Engineer: The target is a ribbon-helix-helix CopG domain-containing protein from Lachnospiraceae, and the site spans helices and loops. The binder is a nanobody, numbered sequentially along its chain.

Target sequence: MKATSFRINRTLKEMEEEIIKRNDVTKASIHRKAIRNFYEDSDHKIMDKFLIKEKKSPNYVERKEKESVYLSEEMEKMLQEIAGENNCNISTVFFYALTIYVTREYSHL

Starting nanobody: QVQLVESGGGLVQAGGSLRLSCAASGSLSKFLLIGWYRQAPGKQRDFLAVITSGGGTSYADSVKGRFTISRDNAKNTAYLQMNSLKVEDTAVYYCAALFFEFLEFSYWGQGTQVTVSS

Structure prediction before any mutation:
Amino acid sequence: MKATSFRINRTLKEMEEEIIKRNDVTKASIHRKAIRNFYEDSDHKIMDKFLIKEKKSPNYVERKEKESVYLSEEMEKMLQEIAGENNCNISTVFFYALTIYVTREYSHL
Amino acid sequence: QVQLVESGGGLVQAGGSLRLSCAASGSLSKFLLIGWYRQAPGKQRDFLAVITSGGGTSYADSVKGRFTISRDNAKNTAYLQMNSLKVEDTAVYYCAALFFEFLEFSYWGQGTQVTVSS
Repeated sequence: MKATSFRINRTLKEMEEEIIKRNDVTKASIHRKAIRNFYEDSDHKIMDKFLIKEKKSPNYVERKEKESVYLSEEMEKMLQEIAGENNCNISTVFFYALTIYVTREYSHL
Repeated sequence: QVQLVESGGGLVQAGGSLRLSCAASGSLSKFLLIGWYRQAPGKQRDFLAVITSGGGTSYADSVKGRFTISRDNAKNTAYLQMNSLKVEDTAVYYCAALFFEFLEFSYWGQGTQVTVSS
């Protein structure tokens, strides 16, 4: 396990907090499931808007919020593999994976 | 402007099958999630199934094993295959799409009626 942080969207962080509260789950469990679920998807392609790094671009997906993450060796390897497939960094993979998982779980509340 | 139109509903006997379609007027590749919901008269809208842009699926326990969600990006259409239908599956079925800019389900179809007779 190593402690790190990634940037995510404020709206996403608020949705995550509601899931934690309503479902009585931990942030760590959300992170683990988000990464594993995306890794196990049939298609690891990240939507183009999430790959935009230019913050001034009108299509840039804002990610100003710091999200503290405890990464196991397994989680880090999953992120690195997907990052290589998309030619991006692991923080982008984490943000995308978390976005899919959190929005899906939030839709069930 | 994005519009979703459900089709494939109808009357079917218990134990039967139906395939619902959700045709989008815009590209399905813009949606992070596509989901199916249903609402019986006098009841709250129930979640059934969701499919992600990457093909991952999730199902409500009440339909797991009987219903299958899929998508065909070339046809801009999502599907709900419903097998082993029961009378309690009678409802109006809706598709919905989550647009990533809003991080909420922003588009809903008008619904298609499914009636399961015993």

Analyst: Every structure and binding outcome here is computed, not measured. Each design makes substitutions in the best binder so far, the reference. Initially that is the starting nanobody, which has no reliable pose.

Engineer: Is the Leu33Gly, Phe105Tyr design worse at binding than the reference?

Analyst: Yes, it is predicted to be worse. CDR1 loses a hydrophobic side chain and CDR3 gains a hydroxyl, but no trustworthy contacts explain the drop.

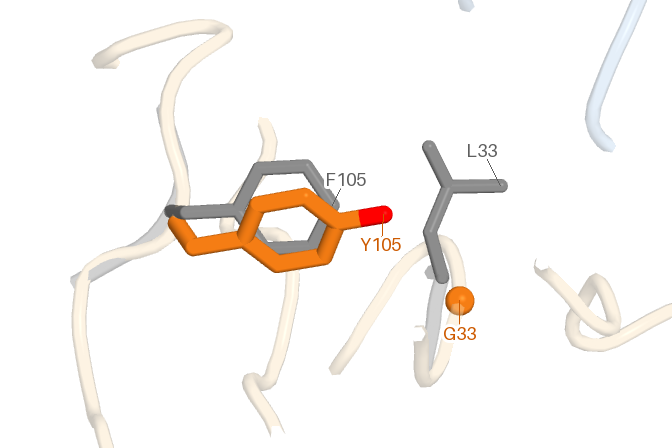
Leu33Gly and Phe105Tyr, old side chains gray and new orange, with no target residue (otherwise blue) near enough to draw. These views use one predicted model apiece and draw its polar contacts as dashes; the discussion ignores those that don't recur across predictions.

Engineer: I'm worried Ser53Tyr with Glu101Trp might wreck binding. Should I be?

Analyst: Yes, binding is predicted to worsen. CDR2 and CDR3 each gain a bulky aromatic, and the pose remains uncertain.

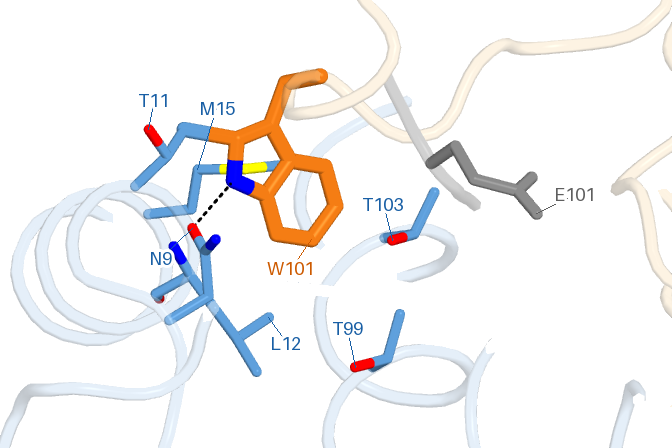
Glu101Trp with target Asn9, Thr11, Met15 and Thr99.

Engineer: Is it true that Gly54Lys with Gly56Arg leaves binding unaffected?

Analyst: No, predicted binding drops. Two flexible CDR2 glycines become long, positive residues, with no dependable pose to reveal their partners.

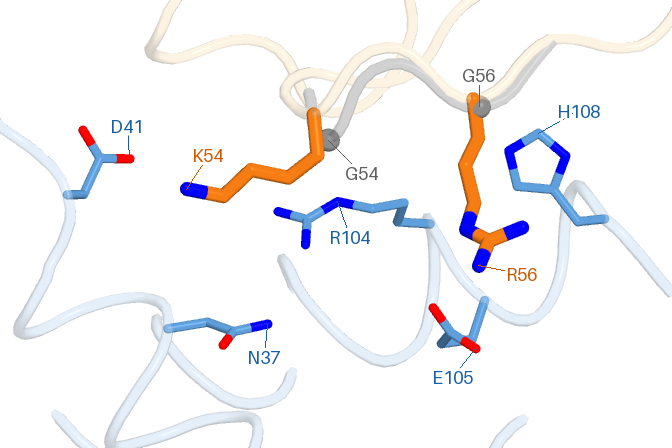
Gly54Lys and Gly56Arg with target Asp41, Arg104 and Glu105.

Engineer: How do Gly54Val and Phe100Gly affect recognition?

Analyst: Modelled recognition suffers. CDR2 gains a branched side chain and CDR3 loses a ring, but the placement is too uncertain to say why that hurts.

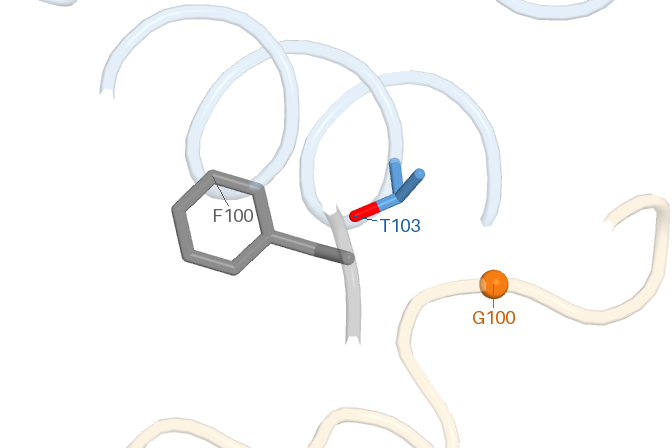
Phe100Gly with target Thr103.

Engineer: Assess whether Leu32Tyr with Leu103Gln gains or loses affinity.

Analyst: It is expected to lose affinity. Leucines in CDR1 and CDR3 become more polar, again without reliable contacts. The starting nanobody remains the reference.

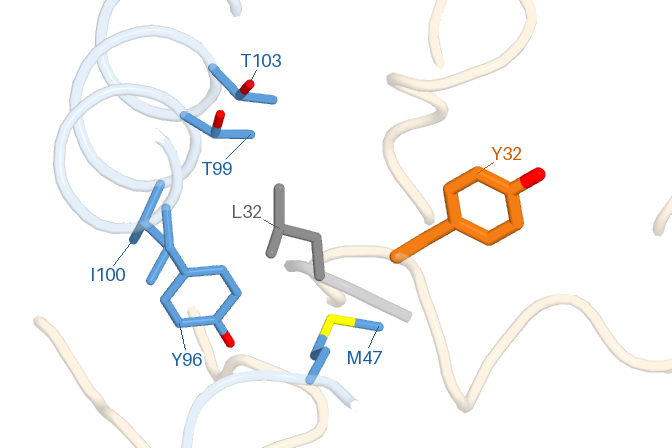
Leu32Tyr with target Met47, Tyr96 and Thr103.

Engineer: Is the Gly54Arg, Ser58Asp design worse than the reference?

Analyst: No, it is predicted to bind far better, and becomes the reference. A credible pose appears. In CDR2, Arg54 forms a salt bridge with target Asp41, hydrogen-bonds to the target's Asp43 backbone and rests against its Ile100. Binder Asp58 pairs with target Arg104 and hydrogen-bonds to target His108. Complementary charges probably anchor the loop, though neither substitution can take sole credit.

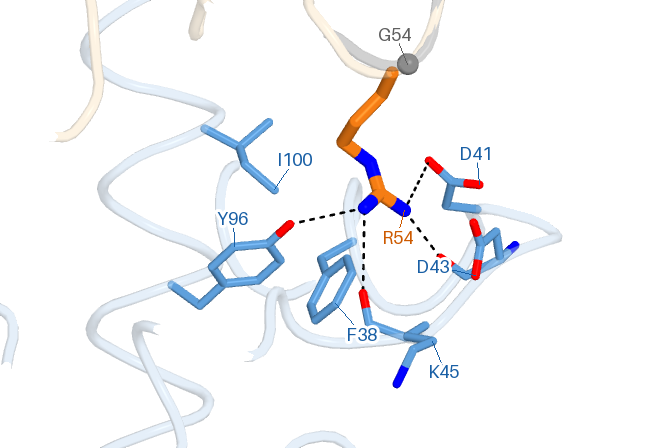
Gly54Arg with target Asp41, Asp43 and Ile100.

Engineer: Should I worry about Arg54Tyr with Asp58Tyr?

Analyst: Yes, binding is predicted to worsen greatly. Neutral rings cannot keep the salt bridges to target Asp41 and Arg104, which may be why the pose becomes unreliable.

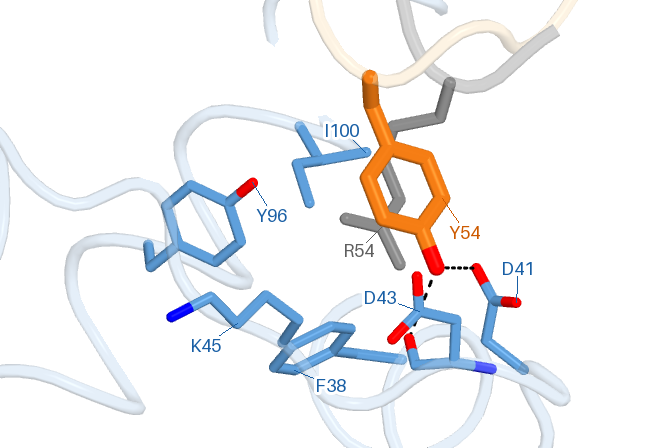
Arg54Tyr with target Phe38, Asp41 and Tyr96.

Engineer: Would Leu33Gly with Arg54Asp leave binding unchanged?

Analyst: No, predicted binding falls sharply. Gly33 gives up leucine's packing against target Thr103 and Ser107. Asp54 sits near target Asp41, a likely repulsion, and pairs with target Arg104, which binder Asp58 loses. The pose shifts, and binder Tyr37 loses its hydrogen bond to the target's Ser107 backbone.

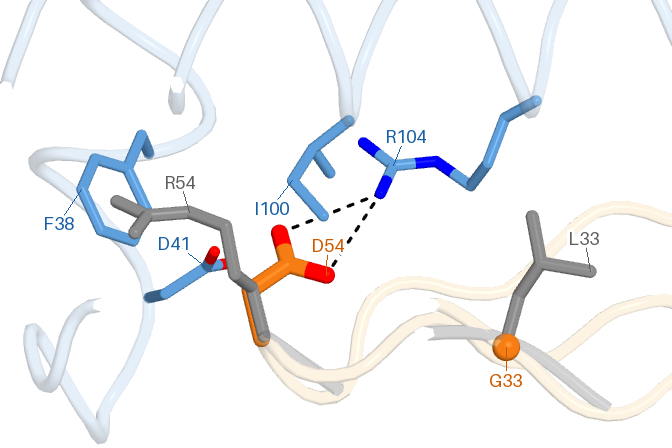
Arg54Asp and Leu33Gly with target Asp41, Ile100 and Arg104.

Engineer: Help me understand what Thr52Ser and Gly56Ser do to recognition.

Analyst: Modelled recognition suffers badly. In CDR2, Ser52 loses threonine's packing against target Arg104, while Ser56 hydrogen-bonds to that arginine, which glycine only grazes. The binder moves, suggesting that the new bond cannot make up for the old fit.

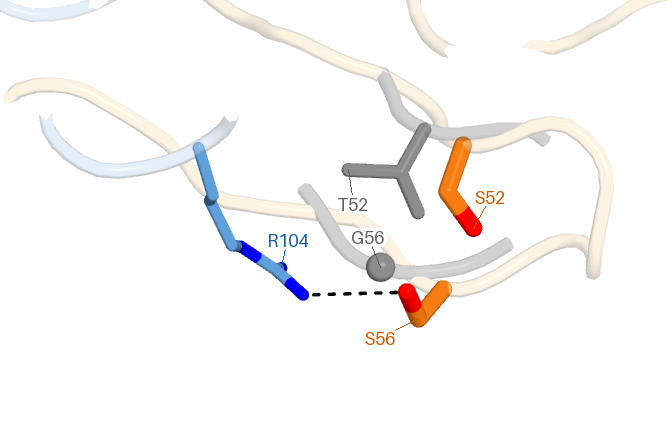
Gly56Ser and Thr52Ser with target Arg104.

Engineer: Is Leu32Ile with Arg54His likely to gain or lose affinity?

Analyst: A loss is predicted. Residue 32 moves from target Thr103 to target Thr99 and Ile100. His54 hydrogen-bonds to the target's backbone and Tyr96 but lacks the salt bridge to its Asp41, and binder Asp58 nears target Glu105. Poorer charge matching may be the cause.

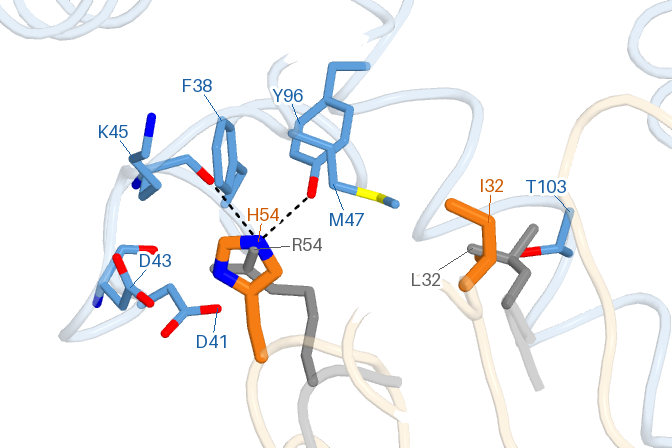
Arg54His and Leu32Ile with target Asp41, Tyr96 and Thr103.

Engineer: Does the Leu33His, Phe105Met design bind worse than the reference?

Analyst: Yes, in the prediction. His33 keeps contact with target Thr103, loses target Ser107, and hydrogen-bonds to that threonine and the target's Arg104 backbone. Binder residue 105 switches from target Ser107 to target Tyr106. Polar bonds may be a poor exchange for leucine's packing.

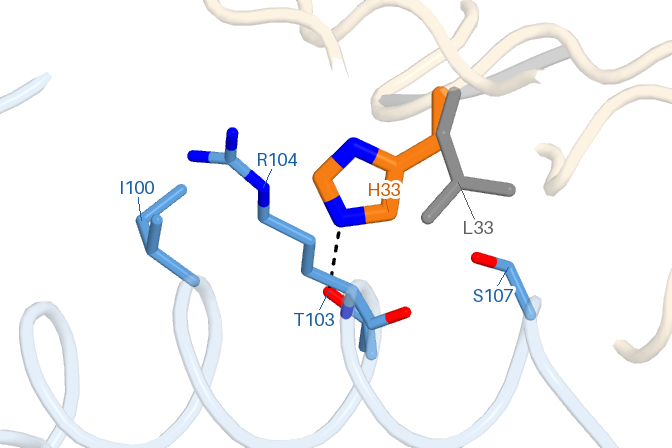
Leu33His with target Thr103, Arg104 and Ser107.

Engineer: I'm concerned Leu33Tyr with Arg54Val might harm binding. Is that justified?

Analyst: Yes, predicted binding is far worse, and no pose is convincing. Valine cannot replace arginine's salt bridge to target Asp41, and tyrosine may crowd leucine's place against target Thr103 and Ser107.

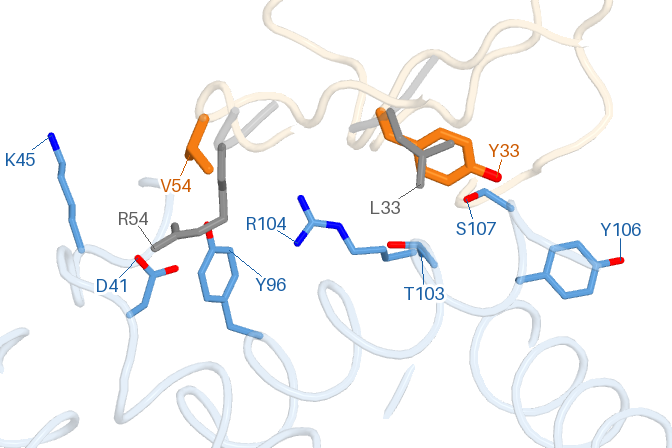
Arg54Val and Leu33Tyr with target Asp41, Thr103 and Ser107.

Engineer: Is binding unaffected by Glu101Trp with Leu103Asn?

Analyst: No, computed binding drops steeply. Where glutamate only brushes target Lys49, Trp101 lies against the target's Lys49, Phe50 and Val61. Asn103 loses leucine's contacts with target Asn9 and Thr11. The pose shifts, so the large ring may gain packing at the expense of the overall fit.

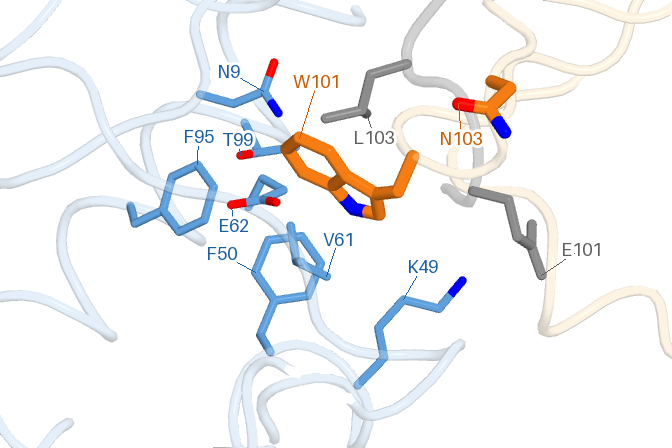
Glu101Trp and Leu103Asn with target Asn9, Lys49, Phe50 and Val61.

Engineer: What effect do Leu103Gln and Phe105His have on recognition?

Analyst: Predicted recognition looks essentially the same, and the reference stays. Gln103 lets go of target Asn9 and Thr11, and His105 of target Ser107. Those CDR3 contacts apparently contribute little.

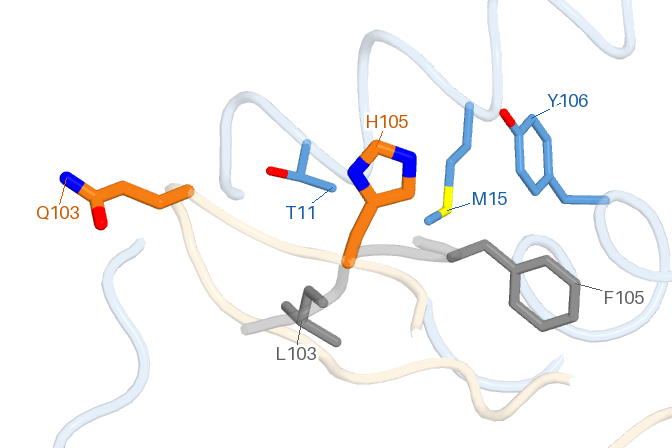
Leu103Gln and Phe105His with target Thr11, Met15 and Tyr106.

Engineer: Assess whether Leu98Ile with Phe100Val gains or loses affinity.

Analyst: A large gain is expected, making this the reference, with Arg54 and Asp58 retained. In CDR3, Ile98 keeps leucine's contact with target Thr103. Val100 meets target Met47, Lys49 and Phe50, where phenylalanine meets only the methionine. Binder Leu32 also moves from target Thr103 to target Met47. Compact, branched side chains probably nest better here, though their separate shares are unknown.

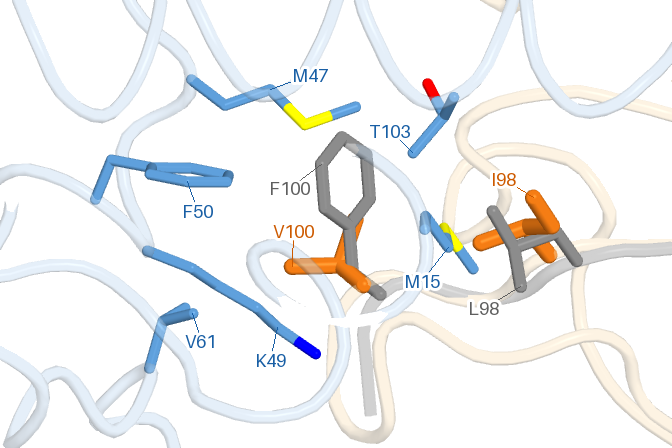
Phe100Val and Leu98Ile with target Met47, Lys49, Phe50 and Thr103.

Engineer: Is the Gly56Ser, Asp58His design worse than this reference?

Analyst: Yes, it is predicted to be far worse, and its placement becomes uncertain. Gly56 only skims target Arg104, whereas Asp58 pairs with it and bonds to target His108, so losing the negative charge is a plausible cause.

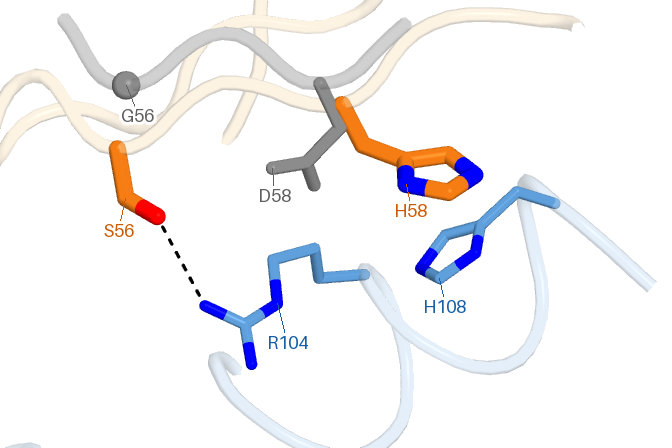
Asp58His and Gly56Ser with target Arg104 and His108.

Engineer: Should I worry about Gly56Ser with Val100Gly?

Analyst: Yes, binding is predicted to weaken greatly. Residue 56 still hardly reaches target Arg104. Gly100 loses target Met47 and only grazes the target's Lys49 and Phe50. Binder Arg54 gains a salt bridge to target Asp43 but leaves target Phe38 and Ile100. Lost packing probably outweighs that gain.

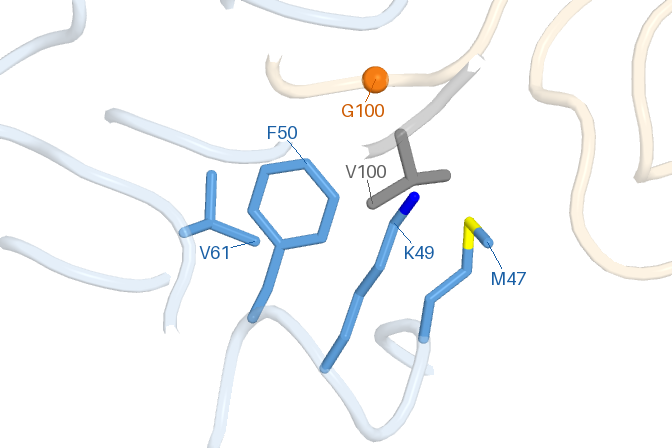
Val100Gly with target Met47, Lys49, Phe50 and Val61.

Engineer: Which design is best overall?

Analyst: The one carrying Gly54Arg, Ser58Asp, Leu98Ile and Phe100Val. It has a confidently modelled interface and is predicted to bind far better than the start.

Its sequence: QVQLVESGGGLVQAGGSLRLSCAASGSLSKFLLIGWYRQAPGKQRDFLAVITSRGGTDYADSVKGRFTISRDNAKNTAYLQMNSLKVEDTAVYYCAAIFVEFLEFSYWGQGTQVTVSS

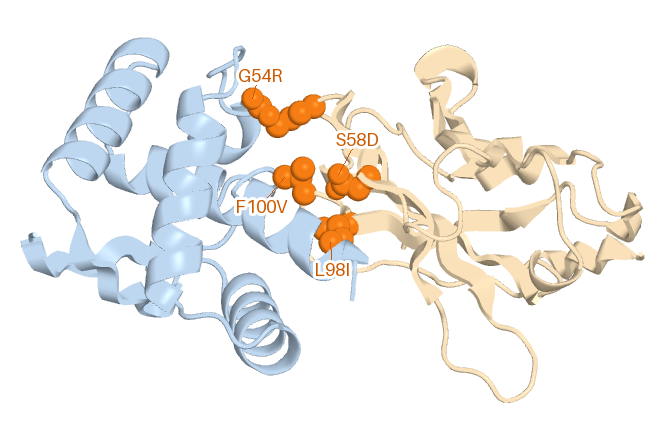
The final complex, target pale blue and binder pale orange, with side chains that differ from the start as orange spheres.

Engineer: What does this target want from a binder?

Analyst: The substitutions all come in pairs, so individual preferences are inferences. In CDR2, the predictions favor matched charges: a long, positive Arg54 reaching target Asp41 and nearby backbone, and a negative Asp58 facing target Arg104 and His108. They also favor keeping binder Thr52 and Gly56 beside target Arg104.

Elsewhere they favor modest hydrophobic side chains: Val100 against target Met47, Lys49 and Phe50, Leu32 against target Met47, and Leu33 and Ile98 against target Thr103. The binder's framework adds Tyr37 and Phe47 at target Ser107, and its Glu101 pairs with target Lys49. Binder positions 103 and 105 seem more tolerant.

The predictions argue against removing either CDR2 charge or reversing the one at 54, cutting binder positions 33 or 100 down to glycine, and putting bulky rings at 33, 100 or 101.